# Side-chain replacements in a minibinder against a bacterial SRPBCC domain-containing protein

A surface made largely of leucine, phenylalanine and glycine offers a binder few polar side chains by which to orient itself. Recognition has to come mostly from matching nonpolar shapes and meeting exposed backbone groups. This was the problem posed by a site on a bacterial SRPBCC domain-containing protein, formed mainly by loops and an adjoining helix.

The target sequence, which may represent one domain of the protein, was: MRLEGEDDDGRDGCRGKAVVRREIITAIDIVARPECVWAVLLDFPAYGEWNPFIRRIEGVARMGEVLRVSMQIAKGRPMTFRPRVQAAESPRKLCWLGHLGLPGLFDGEHYFQLTALPSGLTRFTHGERFSGLLAGLFAARMMGPTEAAFVAMNEALRQRAEAQDAARGAHDP

The starting minibinder had 69 residues: SPQDEEENAMLRTQTKEAMAMLKIVKEAGNQAALKKFAAKVYKFLKANEDKLIAEELAFMEETRRIANA

Backbone model:
Amino acid sequence: MRLEGEDDDGRDGCRGKAVVRREIITAIDIVARPECVWAVLLDFPAYGEWNPFIRRIEGVARMGEVLRVSMQIAKGRPMTFRPRVQAAESPRKLCWLGHLGLPGLFDGEHYFQLTALPSGLTRFTHGERFSGLLAGLFAARMMGPTEAAFVAMNEALRQRAEAQDAARGAHDP
Amino acid sequence: SPQDEEENAMLRTQTKEAMAMLKIVKEAGNQAALKKFAAKVYKFLKANEDKLIAEELAFMEETRRIANA
């Protein structure tokens, strides 16, 4: 098994309605405890304050719930999606499945994963798997701009979580 | 009702996105993919026919023609 955790043959996730797979994987190490990073991720009402990519997110982070997520990529207006939560495992993983148009045309499985590092730091992994009838056509158009938006969010999350964890440490008995 | 408004807004959004996707799929030139795309969209629109606005009804007819071509 390779250490990268990358899909060689599409091992992650179920085979969808189309066979073409595309995936974005980004990561950043955050000098904050996992529970602090998680608290920022789950504080949906505050997203507009810090998140340059996910401008608004509403709903309950619970398996099977439908969220309302507004995402801004590049200079466009925010696009709103209604993905369904596929995993919500505090303080480790939040994953949802959304689509453009109808399910099965162009679907995206968006995931956040926190890995506790031995030093007490947190690795934040931020990825998306594209599938559906038009995955090959549409993933190529979306891949670069979407990856850039992920990287921007990752950096903003790091800054906010590190600031909050430092403040929490100052008040902990 | 807020739930009816949300359902209508979702229908509007899904249909608008499918219209934009049709343009791109046509330009790609893959006729088999185009027919599959149109068939899937037509089925969805037909199932919601009584909730469609005029623009969407015209789009439904277009997807029917493409699917059956």

All structures and binding outcomes described here were predicted by computation, and none was measured experimentally.

In the starting model, two binder helices faced the site. Helix 1 ran from target Arg82, which formed a salt bridge with binder Glu6, past the target's Leu100–Leu105 loop to its Leu137 and Phe138. Helix 2 met the same loop and target Leu133 and Leu134. Each mutant was compared with the baseline, meaning the best design at that point.

## The nonpolar face of helix 1

Ile24Lys replaced a binder isoleucine that lay against target Leu137 and Phe138. The mutant underperformed the baseline in silico by a wide margin. No reliable binding arrangement was predicted, but a likely cause was the cost of drawing a charged amine out of water and into nonpolar surroundings.

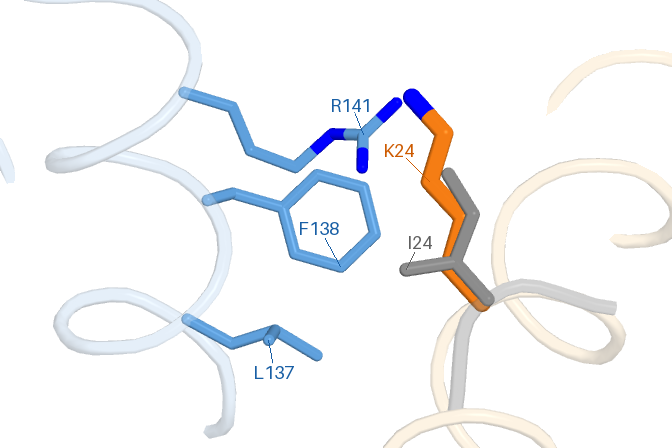
Ile24Lys is overlaid on the baseline pose near target Leu137, Phe138 and Arg141, with the old side chain in gray, the new one in orange and target residues in blue. Only one of the repeated predictions is pictured each time, with dashes for its possible hydrogen bonds; a bond that most other predictions lack is treated as absent in the text.

Binder Met21, which touched target Leu100, Leu105 and Phe138, was changed in Met21Leu. This mutant underperformed in silico and could not be placed on the target with confidence. Both residues are hydrophobic, so shape was the more plausible cause: leucine is shorter and branched, whereas methionine can bend between neighboring side chains.

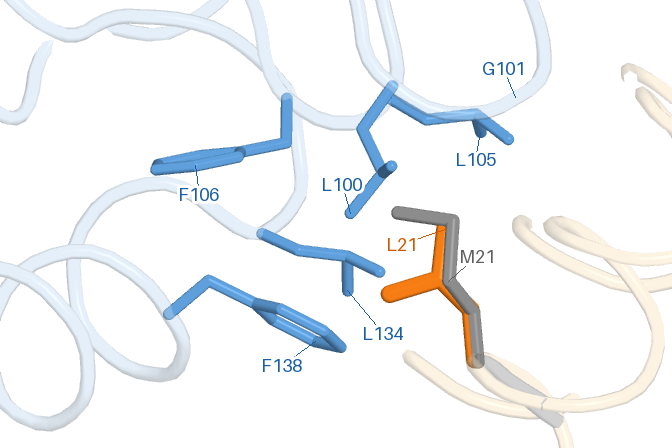
Met21Leu is overlaid on the baseline pose among target Leu100, Leu105, Leu134 and Phe138.

## Around the target's Leu100–Leu105 loop

On binder helix 2, Phe44His exchanged the ring resting on target Leu102 for a smaller, more polar one. The mutant outperformed the starting design in silico and became the baseline. His44 still touched Leu102, so the contacts did not explain the gain, although histidine may have better suited a position partly exposed to water.

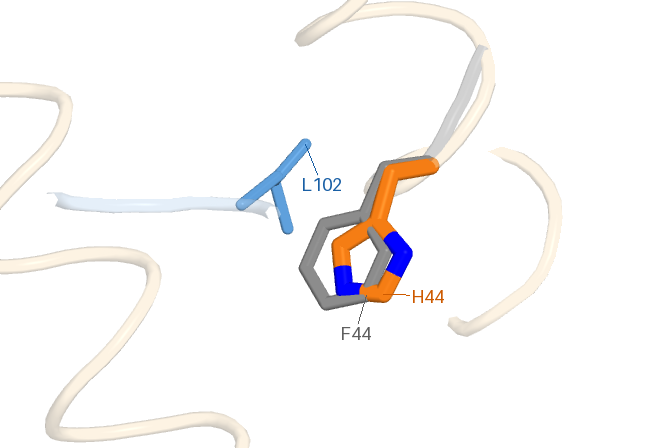
Phe44His is shown beside target Leu102, with the earlier binder superimposed on the mutant's pose.

Ala18Gln added a longer, polar side chain to binder helix 1, where alanine had made no consistent target contact. In silico, it severely underperformed the His44 baseline. No dependable complex emerged, leaving it unclear why glutamine was poorly accommodated in this particular sequence.

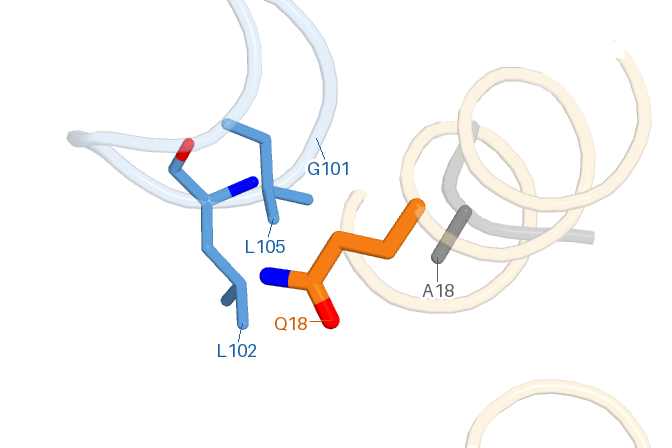
Ala18Gln is overlaid on the baseline pose near target Gly101, Leu102 and Leu105.

Met21Phe put an aromatic ring in place of the binder methionine that met target Leu100, Leu105 and Phe138. This mutant greatly underperformed in silico, and its position on the target was uncertain. Together with the leucine result, this suggested that hydrophobicity was insufficient here, and that a rigid ring could not follow the path of the flexible methionine.

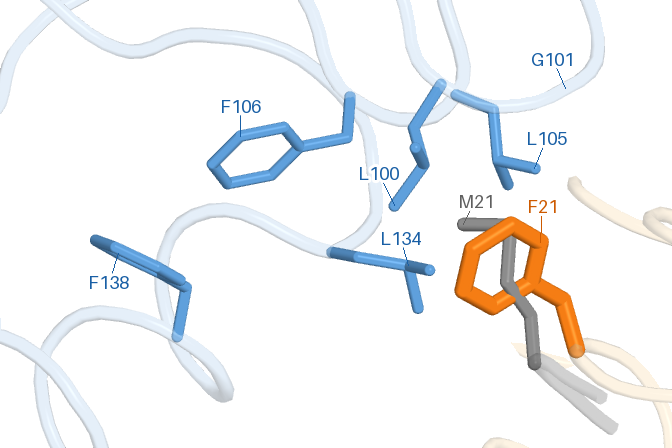
Met21Phe is shown among target Leu100, Leu105, Phe106 and Phe138.

Binder Val41 only grazed target Leu102 and Leu105, and Val41Arg made it long and positively charged. The mutant underperformed heavily in silico, with no credible bound model. Arginine may have been too bulky for the space beside the two leucines, which also offered no partner for its charge.

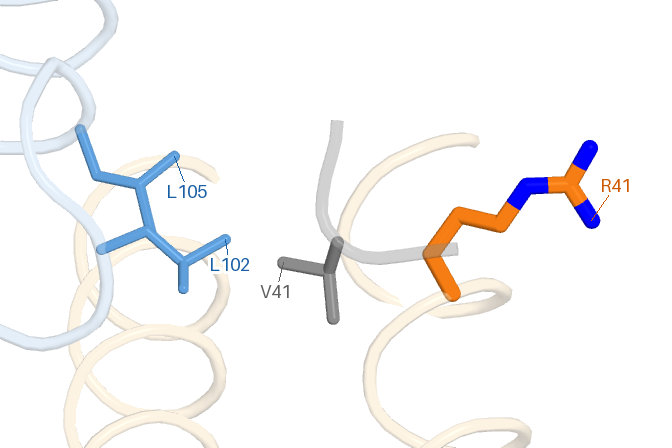
Val41Arg is overlaid on the baseline pose beside target Leu102 and Leu105.

Ala18Ile introduced a branched hydrocarbon at the binder alanine that lacked a lasting target contact. It outperformed the baseline in silico and was carried forward with His44. Ile18 lay against target Gly101 and Leu102, while nearby binder Gln14 lost its contact with Leu102 and gained a hydrogen bond to the Gly101 backbone. The benefit probably came from filling space over the loop, where glycine allows a close approach, perhaps helped by the new hydrogen bond.

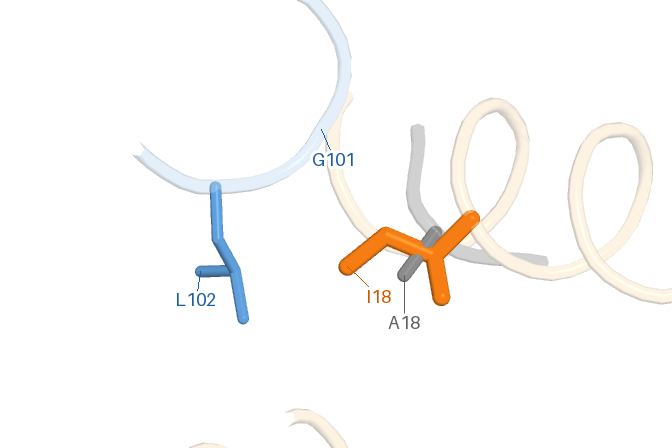
Ala18Ile is shown with target Gly101 and Leu102.

Met21Leu was then tested in the Ala18Ile/Phe44His baseline, where binder Met21 still contacted target Leu100, Leu105 and Phe138. It underperformed in silico, this time by a large margin. Leu21 touched Leu100 and Leu134 but reached neither Leu105 nor Phe138. Binder Glu17 also lost its hydrogen bond to the target Gly101 backbone, and binder Ile24 lost contact with Phe138. Methionine therefore appeared to help seat helix 1 against the target's loop and helix at once.

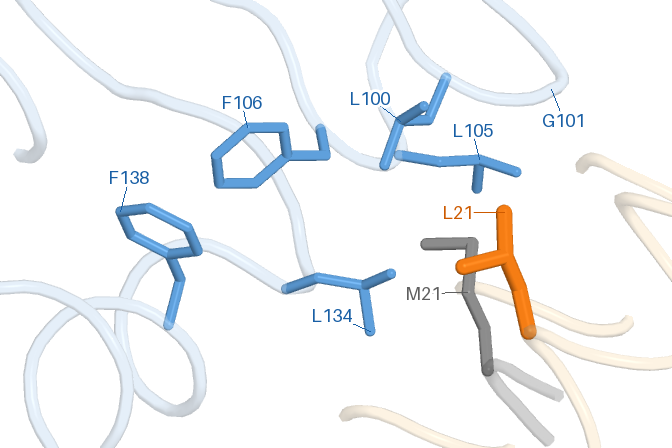
Met21Leu is shown among target Leu100, Gly101, Leu105, Leu134 and Phe138.

## The target helix and neighboring leucines

In this baseline, binder Ile24 rested on target Phe138 and Arg141. Ile24Met performed about as well as the baseline in silico, and isoleucine was retained. Met24 kept only the Phe138 contact, while binder Val25 gained one with target Leu137, changes that may have offset each other. Set beside the lysine mutant, this suggested that nonpolar character mattered more than exact shape at position 24.

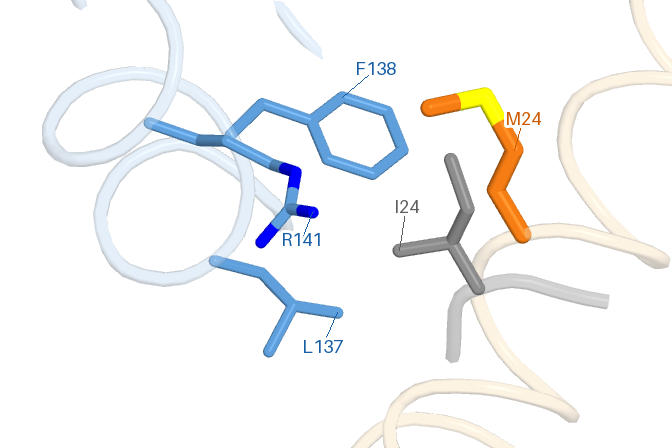
Ile24Met is shown with target Leu137, Phe138 and Arg141.

Val25Tyr placed a large phenolic side chain where the binder valine had touched target Leu134. The mutant strongly underperformed in silico. Its binding mode could not be assigned reliably, but the ring plausibly needed more room than the closely apposed surfaces allowed.

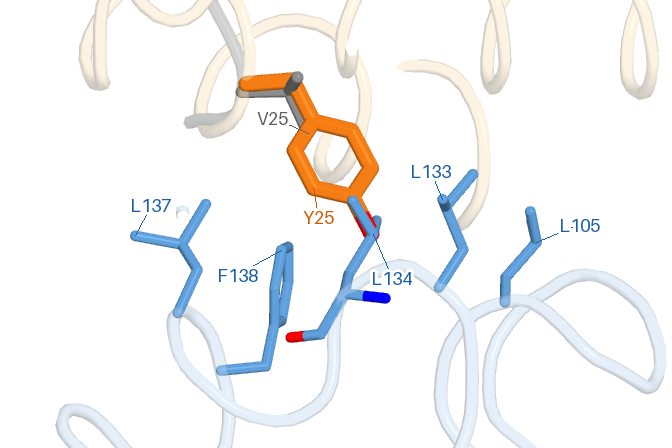
Val25Tyr is overlaid on the baseline pose near target Leu133, Leu134, Leu137 and Phe138.

Val41Met lengthened a binder side chain that now only brushed target Leu102, without adding charge. In silico, the result was marked underperformance. Met41 did engage target Leu102 and Leu105, but binder Ile18 lost its contact with Gly101. Since arginine and methionine both fared badly, excess length was the likelier common cause, with added packing here disturbing the fit nearby.

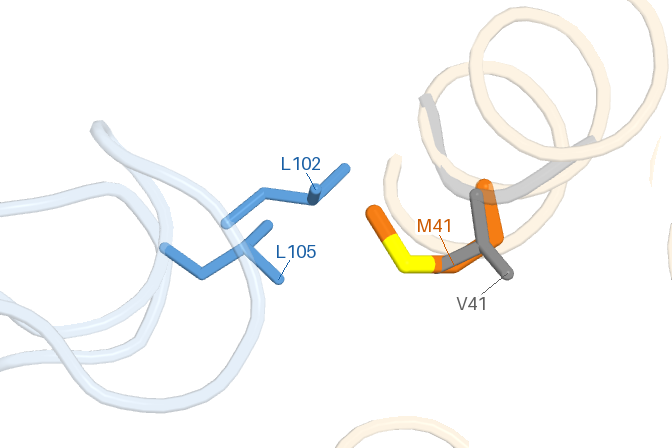
Val41Met is shown beside target Leu102 and Leu105.

Glu27Gln removed the negative charge from a binder helix 1 residue with no persistent target contact. The mutant was roughly level with the baseline in silico and was not adopted. Gln27 likewise formed no stable contact, suggesting that this position contributed little to predicted binding.

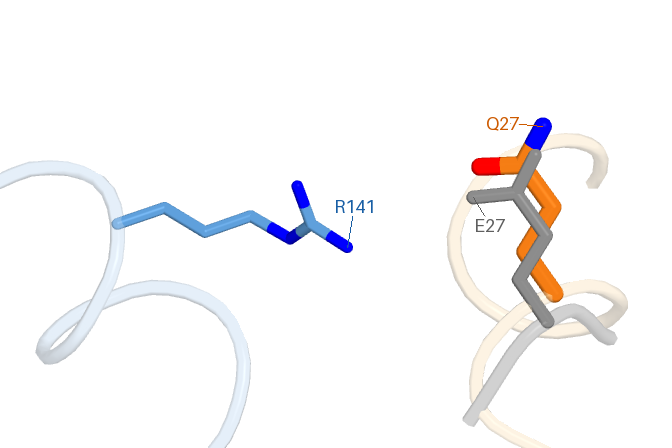
Glu27Gln is shown with target Arg141.

## The glycines of the target loop

Binder Lys40 lay along target Leu102, Gly104 and Leu105, and Lys40Leu made it shorter and wholly nonpolar. The mutant underperformed in silico. Leu40 retained only the Leu105 contact. Lysine's long hydrocarbon stem had probably served as a packing surface across the loop while its amine remained in water, a reach that leucine lacked.

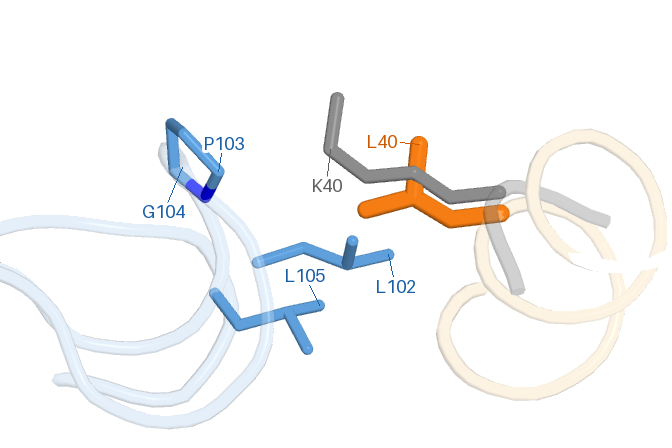
Lys40Leu is shown against target Leu102, Pro103, Gly104 and Leu105.

Gln14Met substituted a thioether side chain for the binder amide that touched target Gly101 and hydrogen-bonded to its backbone. The baseline far outperformed this mutant in silico, and no trustworthy complex was obtained for it. Methionine cannot reproduce the amide's hydrogen bonding, so the replacement may have removed an interaction that aligned helix 1 with the loop.

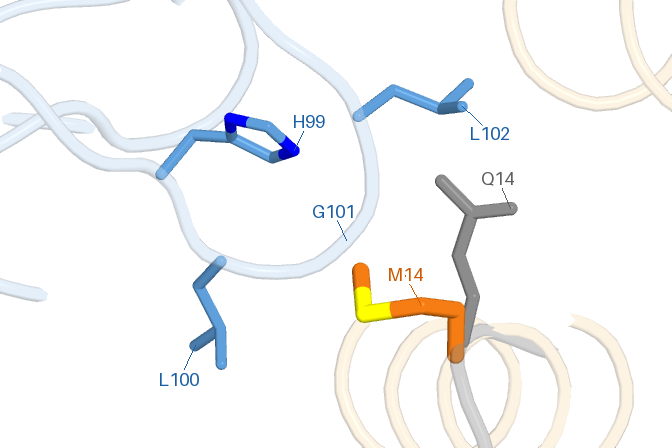
Gln14Met is overlaid on the baseline pose near target His99, Leu100, Gly101 and Leu102.

## The Leu133–Leu137 and Gly101 sides of the target site

Ala28Val added two methyl groups to a binder residue that sat against target Leu137. This mutant underperformed the baseline in silico, although Val28 kept that contact and also reached target Arg141. The contacts alone did not account for the decline; crowding or valine's lower tendency to form helices could have contributed.

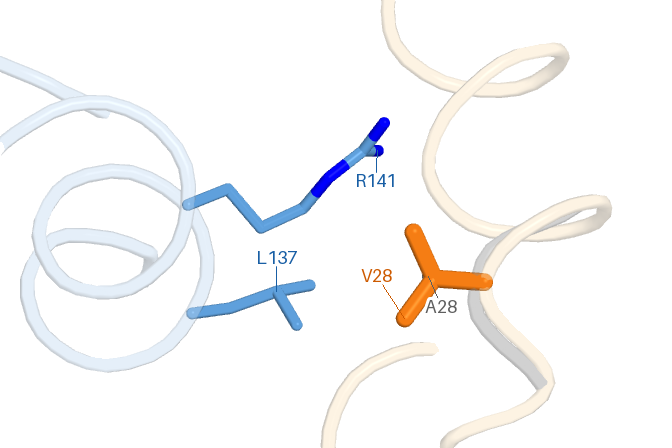
Ala28Val is shown with target Leu137 and Arg141, with the earlier binder superimposed on the mutant's pose.

Ala33Leu enlarged a binder helix 2 residue that made only glancing contact with target Leu133. The mutant outperformed the baseline in silico, and Leu33 was carried forward with Ile18 and His44. The new side chain nestled against both Leu133 and Leu134 of the target. It probably covered nonpolar surface beyond alanine's reach while remaining well suited to a helix.

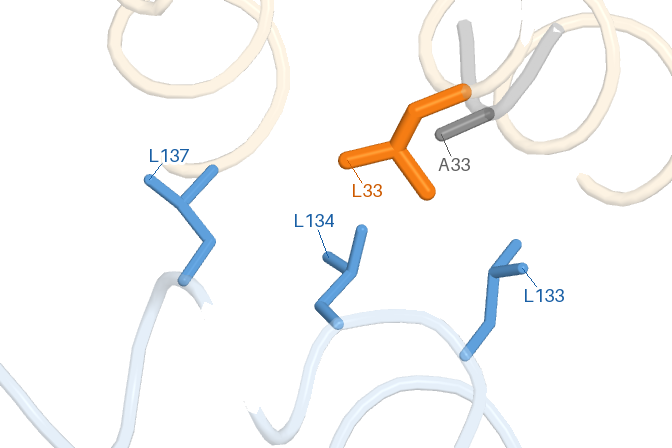
Ala33Leu is shown with target Leu133, Leu134 and Leu137.

In that baseline, Ile18Gln put an amide in place of the binder isoleucine resting on target Gly101 and Leu102. The two designs performed comparably in silico, and Ile18 stayed. Gln18 touched Gly101 and hydrogen-bonded to its backbone, while binder Gln14 lost both of those interactions, so one glutamine appeared to take over from the other. Glutamine had fared far worse than alanine here in a sequence lacking Leu33. Its effect thus seemed to depend on the rest of the interface, though the contacts did not establish how.

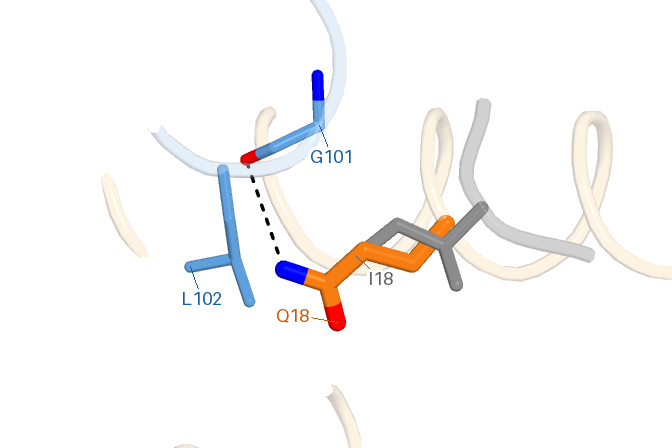
Ile18Gln is shown with target Gly101 and Leu102.

## The interface as a whole

The best design was Ala18Ile/Ala33Leu/Phe44His, which far outperformed the starting minibinder in silico and had a confidently predicted interface.

Its sequence was: SPQDEEENAMLRTQTKEIMAMLKIVKEAGNQALLKKFAAKVYKHLKANEDKLIAEELAFMEETRRIANA

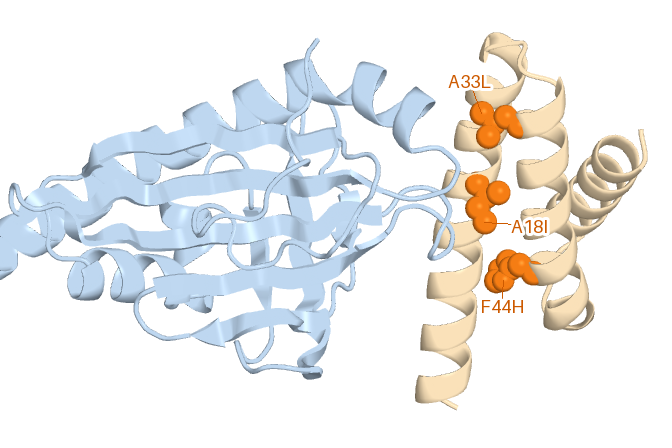
The final complex is shown with the target in pale blue, the binder in pale orange and the side chains introduced by Ala18Ile/Ala33Leu/Phe44His as orange spheres.

The predictions favored a closely fitted nonpolar surface combined with hydrogen bonds to the target loop. On binder helix 1, Gln14 and Glu17 supplied the polar contacts to the target Gly101 backbone, and Ile18 covered Gly101 and Leu102, with glutamine an equal alternative in the Leu33 background. Binder position 21 called for flexible methionine to span target Leu100, Leu105 and Phe138. Position 24 accepted either isoleucine or methionine against Phe138, while the compact Val25 and Ala28 suited the approach to target Leu134 and Leu137.

On binder helix 2, the models favored leucine at position 33 against target Leu133 and Leu134, a long lysine at 40 along the loop, a small valine at 41, and histidine over phenylalanine at 44 beside target Leu102. Binder Lys36 and Phe37 also contacted the target's leucines but were not varied.

The predictions weighed against positive charge at binder position 24, leucine or phenylalanine at 21, loss of the amide at 14, a shorter side chain at 40, and added bulk at 25, 28 or 41. Larger nonpolar side chains improved predicted binding only at positions 18 and 33, where alanine had made little or no contact with the target.